# Reworking a Nanobody Against a MarR Family Protein

The target is a MarR family protein from Streptomyces, possibly one domain of it; this family is best known for bacterial transcription regulators that bind DNA. The binder is a nanobody, a single antibody domain whose three variable loops, CDR1 to CDR3, usually do most of the binding.

Target sequence: MSTEQVGTLIHDTELLASCRVVGVHMLLCPQPQTAVQLSKDLGMDRLTVTNALKTLEPRGLVSKDQNGLWIGKPSEPAE

Starting nanobody: EVQLVESGGGLVQAGGSLRLSCVASGITVSGRKMAWYRQPPGNERDWVATINGDLTGYADSVKGRFTVSRDNAKNTLYLQMNSLEPEDTATYYCWDIRRDIWGQGTLVTVSS

Predicted structure:
């Protein structure tokens, strides 16, 4: 996990604050999660979480495992 | 080319222990987010454990019995499995999450 990647995400003004919160959580959390679990854990309604995940996925920050559970994808470790 | 190769599986009695290895080539395991999954016969591949830097997480069914770790000098990810139960019978896979690369798996059979 990269402290730099977390900082980059928090300061990304092209993203809604909810997207930044979901993104940071996903980078840190080891467990794959459903959108329902994320909604409960973060205190966000289900639609807000789902929209955040849809925004983060094309950026390569989250993906689904083989069971359709969401996981965070930290960048490659620094050289 | 990037490869992950699991080993260390086998037949073990209930209550026993095994240590699985996942040797990486083409990438270094240091600092990477990597996971162990397992696929019981006739079932889906389920999450077992994740290591991300110094952070680890475990499925509830294996907490306290399994430990994920890595040896950067050997470029190897480990899964130490203690107090094995017949329900732990599965093919175990390591996964590099960023690159979406899986090993071929190693079979663990736990007999009663």
């Amino acid at each position: 996990m990269s402290t730099e990647q977390v900082g980059t995400l928090i300061h990304d003004t092209e993203l809604l604050a909810s997207c930044r919160v979901v993104g940071v959580h996903m980078l840190l959390c080891p467990q794959p999660q459903t959108a329902v679990q994320l909604s409960k854990d973060l205190g966000m309604d289900r639609l807000t979480v789902t929209n955040a995940l849809k925004t983060l996925e094309p950026r390569g920050l989250v993906s689904k495992d083989q069971n359709g559970l969401w996981i965070g994808k930290p960048s490659e470790p620094a050289e | 080319e990037v490869q992950l190769v699991e080993s260390g599986g086998g037949l073990v009695q209930a209550g026993g222990s095994l240590r699985l290895s996942c040797v990486a080539s083409g990438i270094t395991v240091s600092g990477r987010k990597m996971a162990w999954y397992r696929q019981p016969p006739g079932n889906e591949r389920d999450w077992v454990a994740t290591i991300n830097g110094d952070l680890t997480g475990y499925a509830d069914s294996v907490k306290g019995r399994f430990t994920v770790s890595r040896d950067n000098a050997k470029n190897t990810l480990y899964l130490q499995m203690n107090s094995l139960e017949p329900e732990d019978t599965a093919t175990y896979y390591c996964w590099d999450i960023r690159r979406d690369i899986w090993g071929q798996g190693t079979l663990v059979t736990v007999s009663s």

Residues are numbered sequentially along each chain as shown. The structures and the outcomes in this document alike are computed, not measured: plausible predictions that no experiment has checked.

In the modelled complex, the nanobody sat on a patch built from target loops around C29 to Q31 and K73 to P77, with helix residues L27 and L28 and strand residues I71 and G72 close by. In CDR1, binder R32 formed a salt bridge with target E76 and lay against P77, while K33 hydrogen-bonded to the backbone of C29 and G72. In CDR2, T50 and N52 hydrogen-bonded to the backbone of P30 and L27. In CDR3, W95 and I97 covered I71, R98 hydrogen-bonded to the backbone of G60, K73 and P74, and R99 formed a second salt bridge with E76. Framework residues Y37, R45, D46, W47 and W102 added contacts at the edge, mostly with D65, Q66, N67 and the Q31–P32 stretch.

This design was the first template. Each step below was compared with the template of the moment.

## Step 1: L55I + R99N

The edits were L55I in CDR2 and R99N in CDR3. Together they were predicted to diminish binding, and the template stayed as it was. I55 rested on target L28 and P30, more than L55 had managed, but N99 held no lasting contact where R99 had bridged E76. The salt bridge from R32 to E76 was lost too. A likely reason is that neutral asparagine cannot replace arginine's charge opposite an acid.

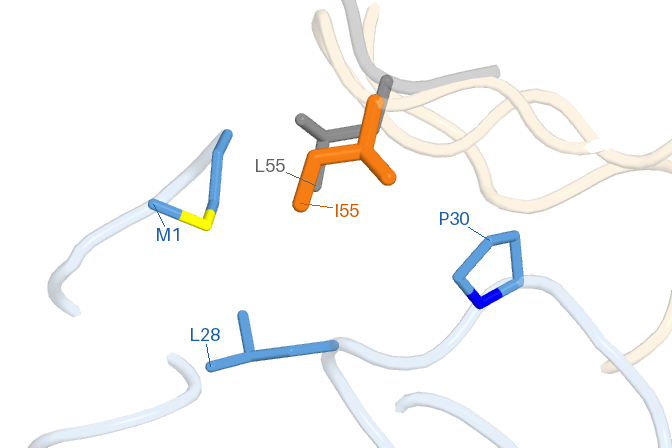
Close-up of L55I near target M1, L28 and P30, with the old side chain gray, the new one orange and the target's residues blue. Dashes in these pictures mark polar contacts in a single prediction; a bond that most other predictions lack is treated as absent in the text.

## Step 2: K33Y + N52L

Here K33Y in CDR1 was paired with N52L in CDR2. Computed binding went down sharply, so the template was kept. K33 had hydrogen-bonded to the backbone of C29 and G72, and N52 to that of L27. The model did not settle on a trustworthy placement for the variant, so its new contacts are unknown. Leucine's side chain cannot hydrogen-bond, which may have cost the contact at L27.

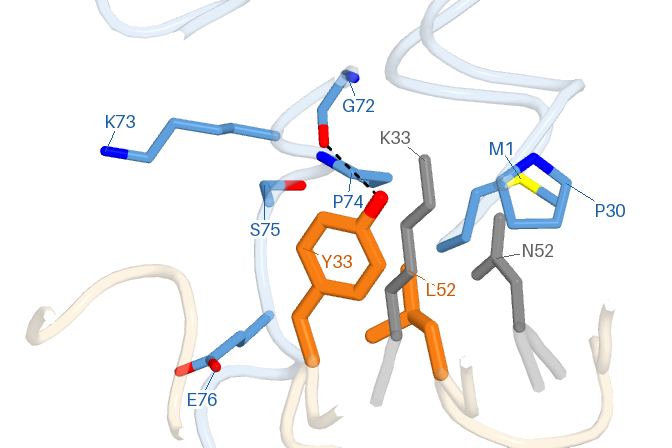
Close-up of K33Y and N52L, with target M1, P30, G72, K73, P74, S75 and E76.

## Step 3: S30N + K33G + G57P

Three edits came together: S30N and K33G in CDR1, and G57P in CDR2. The set was predicted to boost binding and became the new template. N30 touched P77 as lightly as S30 had. G33 gave up the lysine's hydrogen bonds and kept a faint contact with P74. P57 lay against P30 and Q31, where G57 had made slight contact. Nearby, L55 now covered L28 and P30, and I97 reached P74, although N52 lost its hydrogen bond to L27. Proline offers nonpolar surface that glycine lacks, which may have helped at P30, but the three edits were not separated.

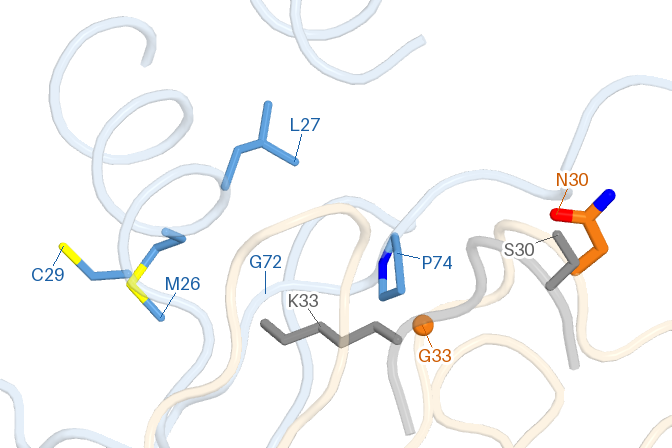
Close-up of K33G and S30N, with target M26, L27, C29, G72 and P74.

## Step 4: R32V + T50M + R98D

The next edits were R32V in CDR1, T50M in CDR2 and R98D in CDR3. This combination was predicted to destabilize the complex severely, and it was not carried forward. V32 held no steady contact, so the salt bridge to E76 was gone. M50 covered P30, Q31 and I71 but lost threonine's hydrogen bond to P30. D98 paired with K73, yet the hydrogen bonds R98 had made to the backbone of G60, K73 and P74 disappeared. The new salt bridge and the wider methionine contact probably did not repay those losses.

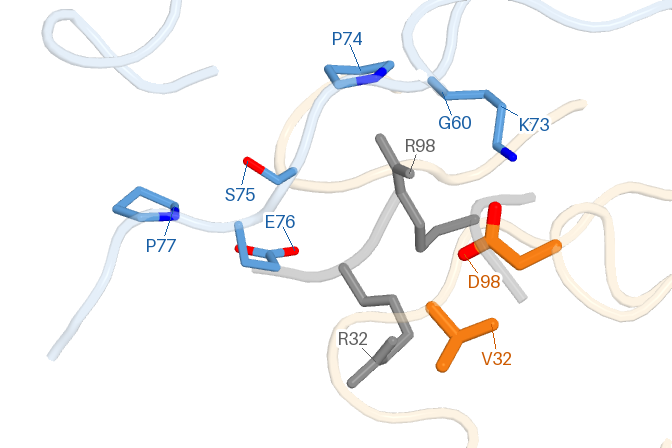
Close-up of R98D and R32V, with target G60, K73, P74, S75, E76 and P77.

## Step 5: I97F + R99G

Both edits, I97F and R99G, fell in CDR3. A large predicted loss followed, and the template was unchanged. I97 had rested on I71 and P74, and R99 had bridged E76. No reliable arrangement emerged for F97 or G99. Glycine has no side chain with which to answer E76, a plausible part of the loss; the role of the bulkier phenylalanine remains open.

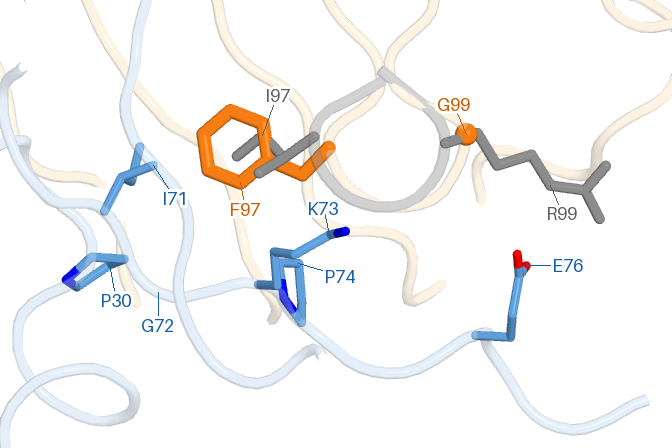
Close-up of I97F and R99G, with the variant laid onto the earlier design's pose, beside target P30, I71, G72, K73, P74 and E76.

## Step 6: P57D + R98N

P57D in CDR2 was combined with R98N in CDR3. The pair was predicted to diminish binding greatly and was dropped. D57 still touched P30 but no longer Q31. N98 kept one hydrogen bond, to the backbone of P74, out of the three that R98 had made. The whole pose shifted, and I97 lost P74. Asparagine's shorter side chain probably could not span the contacts arginine had made.

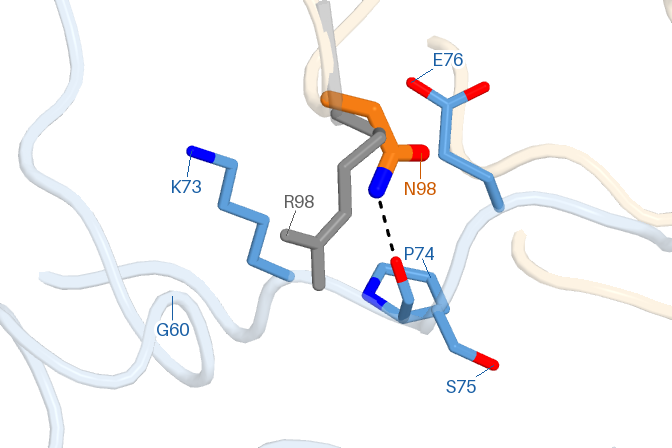
Close-up of R98N, with target G60, K73, P74, S75 and E76.

## Step 7: G31K + R32I + N52S

This step joined G31K and R32I in CDR1 to N52S in CDR2. Computed binding went down, and the earlier template remained. K31 found no lasting contact, while G31 had brushed P77. I32 lay against E76 but could not bridge it, and S52 rested on P30 much as N52 had. I97 also lost P74. An uncharged, nonpolar side chain is a poor match for an acid, which may explain part of the loss.

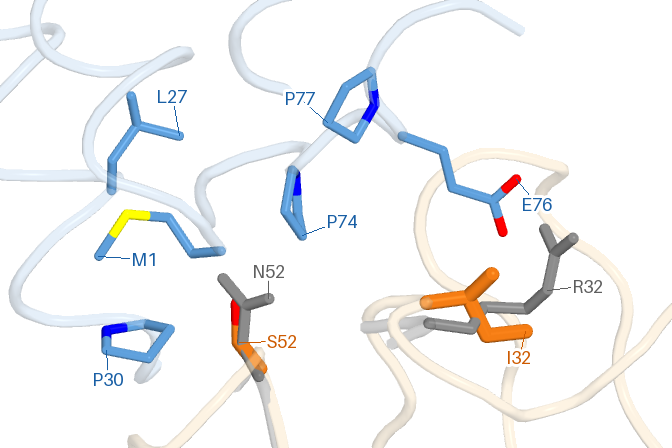
Close-up of N52S and R32I, with target M1, L27, P30, P74, E76 and P77.

## Step 8: N30R + R98Y

The edits were N30R in CDR1 and R98Y in CDR3. They were predicted to destabilize the complex by a wide margin, and the template stood. N30 had made little contact with P77, whereas R98 had held the backbone of G60, K73 and P74 and lain along K73 and E76. The variant's placement was too uncertain to read contacts from. Losing arginine's long, charged side chain may have mattered, but the cause cannot be assigned.

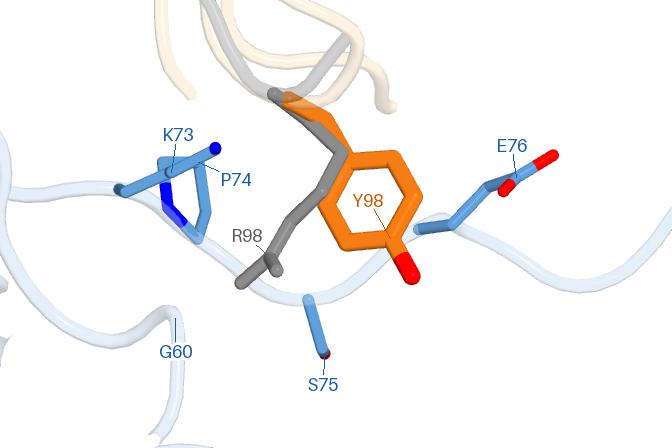
Close-up of R98Y, with target G60, K73, P74, S75 and E76.

## Step 9: P57A + R98Y

R98Y appeared again, this time beside P57A in CDR2. The outcome was a predicted loss, plain rather than large, and the template was retained. A57 still covered P30 and Q31, and N52 gained contact with P74. Y98 lay against S75 and E76 but made none of the backbone hydrogen bonds that R98 had supplied. With the contacts at 57 preserved, that loss is the likelier explanation, though the edits were not tested apart.

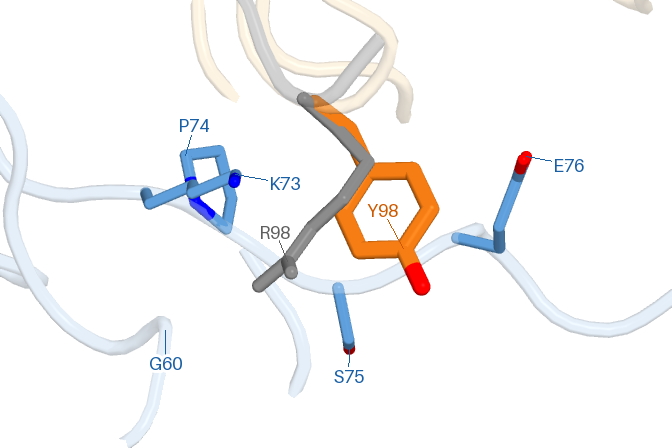
Close-up of R98Y beside target G60, K73, P74, S75 and E76.

## Step 10: R32L + N52D

R32L in CDR1 came with N52D in CDR2. Binding was predicted to fall steeply, and neither edit was kept. In the template, R32 bridged E76 and N52 rested on P30. The model gave no dependable position for L32 or D52. Leucine carries no charge to pair with E76, a probable contributor.

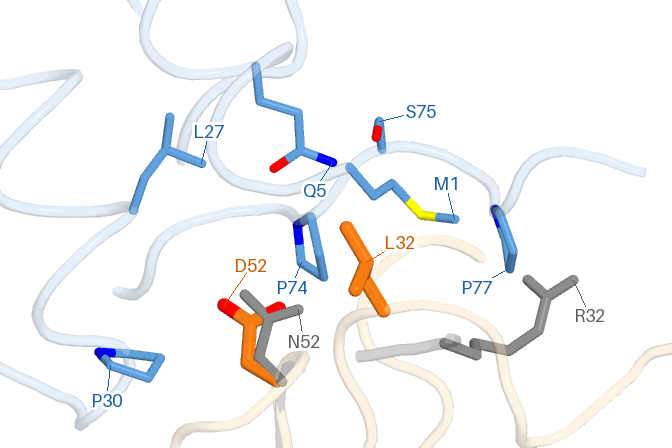
Close-up of N52D and R32L, with the variant laid onto the earlier design's pose, beside target M1, Q5, L27, P30, P74, S75 and P77.

## Step 11: T50S + P57L + R98K

Two CDR2 edits, T50S and P57L, were joined by R98K in CDR3. The set brought a large predicted loss, leaving the template in place. T50 had hydrogen-bonded to the backbone of P30, P57 had covered P30 and Q31, and R98 had spread over K73 and E76. The new contacts could not be read with confidence. Serine can still hydrogen-bond and lysine is still positive, so gross chemistry does not explain the size of the drop.

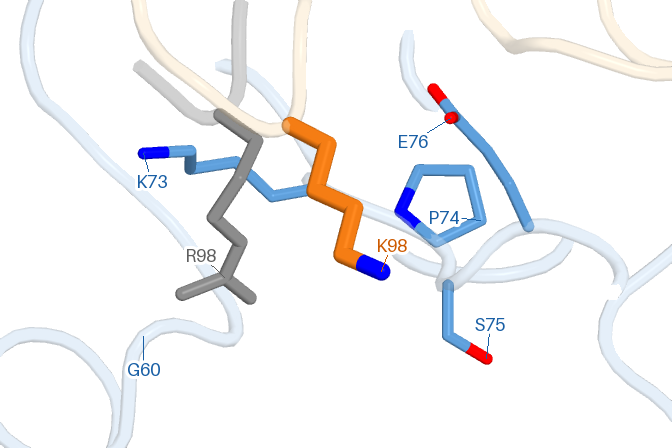
Close-up of R98K, with target G60, K73, P74, S75 and E76.

## Step 12: G31E + G33D + R99K

The edits were G31E and G33D in CDR1 and R99K in CDR3. Computed binding went down by a large amount, and the template was not replaced. Both glycines had made light contact, with P77 and P74, while R99 bridged E76. The variant had no firm predicted pose. Two new negative charges near the acidic E76 may have caused repulsion; lysine kept the positive charge at 99, so loss of charge there is not the answer.

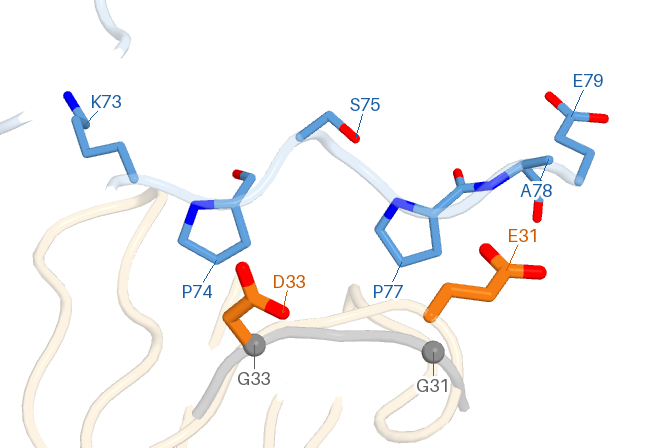
Close-up of G33D and G31E, with the variant laid onto the earlier design's pose, beside target K73, P74, S75, P77, A78 and E79.

## Step 13: I97M + R99L

I97M and R99L again changed CDR3. The pair was predicted to destabilize the complex strongly and was set aside. I97 had covered I71 and P74, and R99 had bridged E76; the positions of their replacements were not resolved with confidence. Methionine is nonpolar like isoleucine, so the clearer chemical change was at 99, where leucine cannot form a salt bridge.

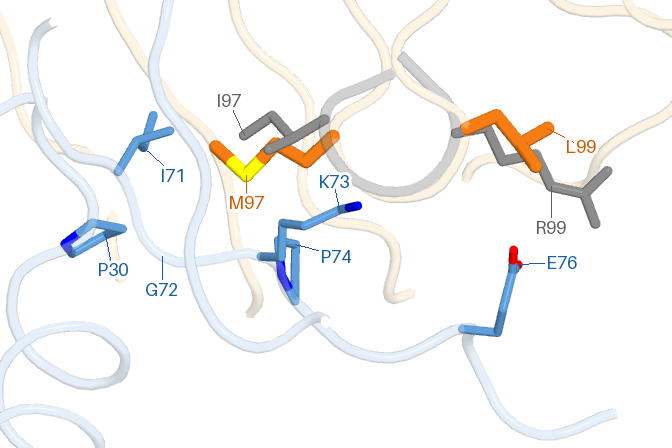
Close-up of I97M and R99L, with the variant laid onto the earlier design's pose, beside target P30, I71, G72, K73, P74 and E76.

## Step 14: N30R + N52Y + P57G

This step combined N30R in CDR1 with N52Y and P57G in CDR2. Binding was predicted to weaken greatly, so the template carried on. R30 made slight contact with P77 and A78. Y52 gained a good deal, covering P30, G72 and P74 and hydrogen-bonding to the backbone of G72. G57, however, barely met P30, L55 lost P30, and I97 lost P74. The missing nonpolar contacts may have outweighed the tyrosine's gains.

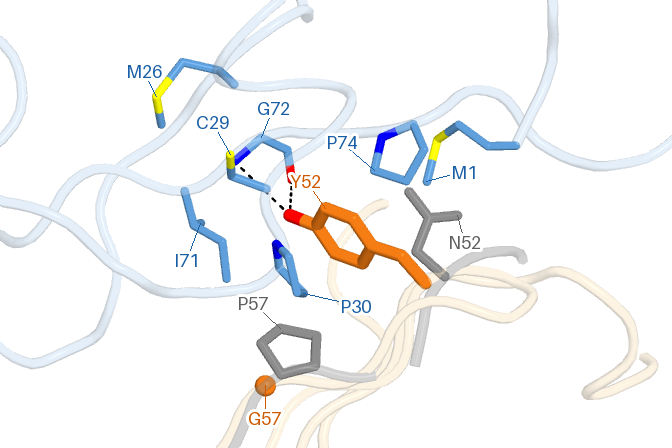
Close-up of N52Y and P57G, with target M1, M26, C29, P30, I71, G72 and P74.

## Step 15: T50R + L55F + P57H

All three edits, T50R, L55F and P57H, lay in CDR2. The result was a steep predicted loss, and the template did not change. R50 still covered P30 and now hydrogen-bonded to the backbone of G72 instead of P30. F55 moved onto M1, giving up L28 and P30. H57 kept P30 but not Q31. These shifts look modest beside the size of the drop, which the contacts do not fully explain.

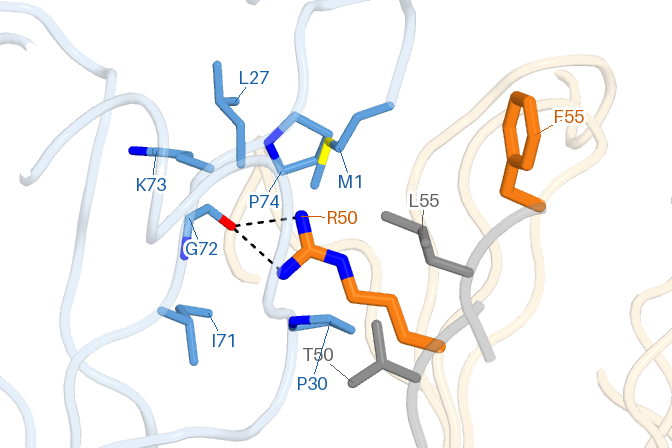
Close-up of T50R and L55F, with target M1, L27, P30, I71, G72, K73 and P74.

## Step 16: L55F + P57W

L55F returned, now beside P57W, both in CDR2. The pair was predicted to boost binding and became the template. F55 held no steady contact, but W57 covered C29, P30 and Q31, one residue more than P57 had. T50 reached Q31, and N52 hydrogen-bonded to the backbone of L27 and L28. In exchange, Y37 lost D65 and R45 lost its packing on Q66. Tryptophan's large aromatic surface probably suits this loop, though L55F was not tested alone.

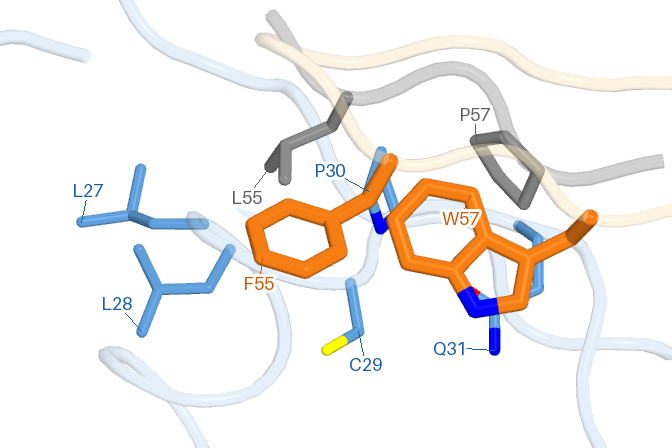
Close-up of P57W and L55F, with target L27, L28, C29, P30 and Q31.

## The final design

The best design was the product of step 16, which carried S30N, K33G, L55F and G57W relative to the start. It was predicted to bind far better than the starting nanobody, with a confidently modelled interface.

Final nanobody: EVQLVESGGGLVQAGGSLRLSCVASGITVNGRGMAWYRQPPGNERDWVATINGDFTWYADSVKGRFTVSRDNAKNTLYLQMNSLEPEDTATYYCWDIRRDIWGQGTLVTVSS

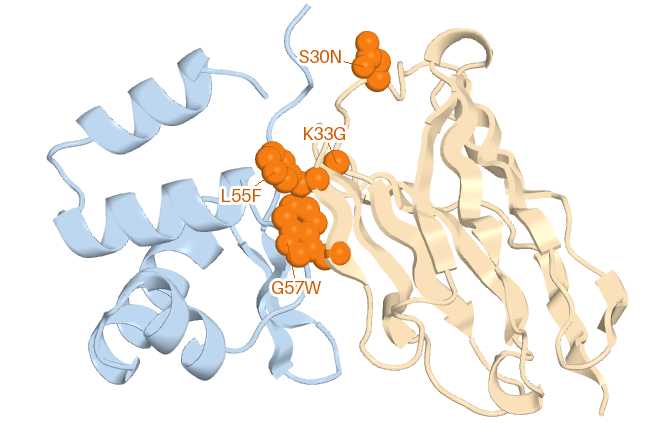
The whole final complex, with the target pale blue, the binder pale orange and the side chains that differ from the start shown as orange spheres.

## What this target wants from a binder

The predictions favor a binder that answers two features: the acidic E76 and the loop from C29 to Q31.

For E76, they favor arginine at binder positions 32 and 99. Valine, isoleucine and leucine at 32 all came with predicted losses, as did asparagine, glycine, lysine and leucine at 99. Lysine's failure suggests that positive charge alone may not be enough at 99, though other edits came with it.

Arginine also looks best at 98, beside K73 and E76. Aspartate, asparagine, tyrosine and lysine there all accompanied losses, never as lone edits.

For the C29–Q31 loop, position 57 favors a broad, nonpolar side chain. Proline and then tryptophan came with gains, while glycine, aspartate and histidine came with losses. Alanine and leucine did too, so being nonpolar may not suffice, but their partner edits cloud the verdict.

Around that contact, the predictions favor keeping T50 and N52, whose replacements all fell in losing combinations. Isoleucine at 97 is likewise the safer choice, since phenylalanine and methionine failed, each alongside a change at R99. Position 55 is less settled: phenylalanine appeared in both a losing set and a winning one.

In CDR1, glycine at 33 was compatible with a gain despite the loss of lysine's hydrogen bonds. Acidic residues at 31 and 33 are best avoided near E76, and arginine at 30 brought no visible benefit in two losing sets. Above all, the predictions advise against trading the arginines for new contacts elsewhere.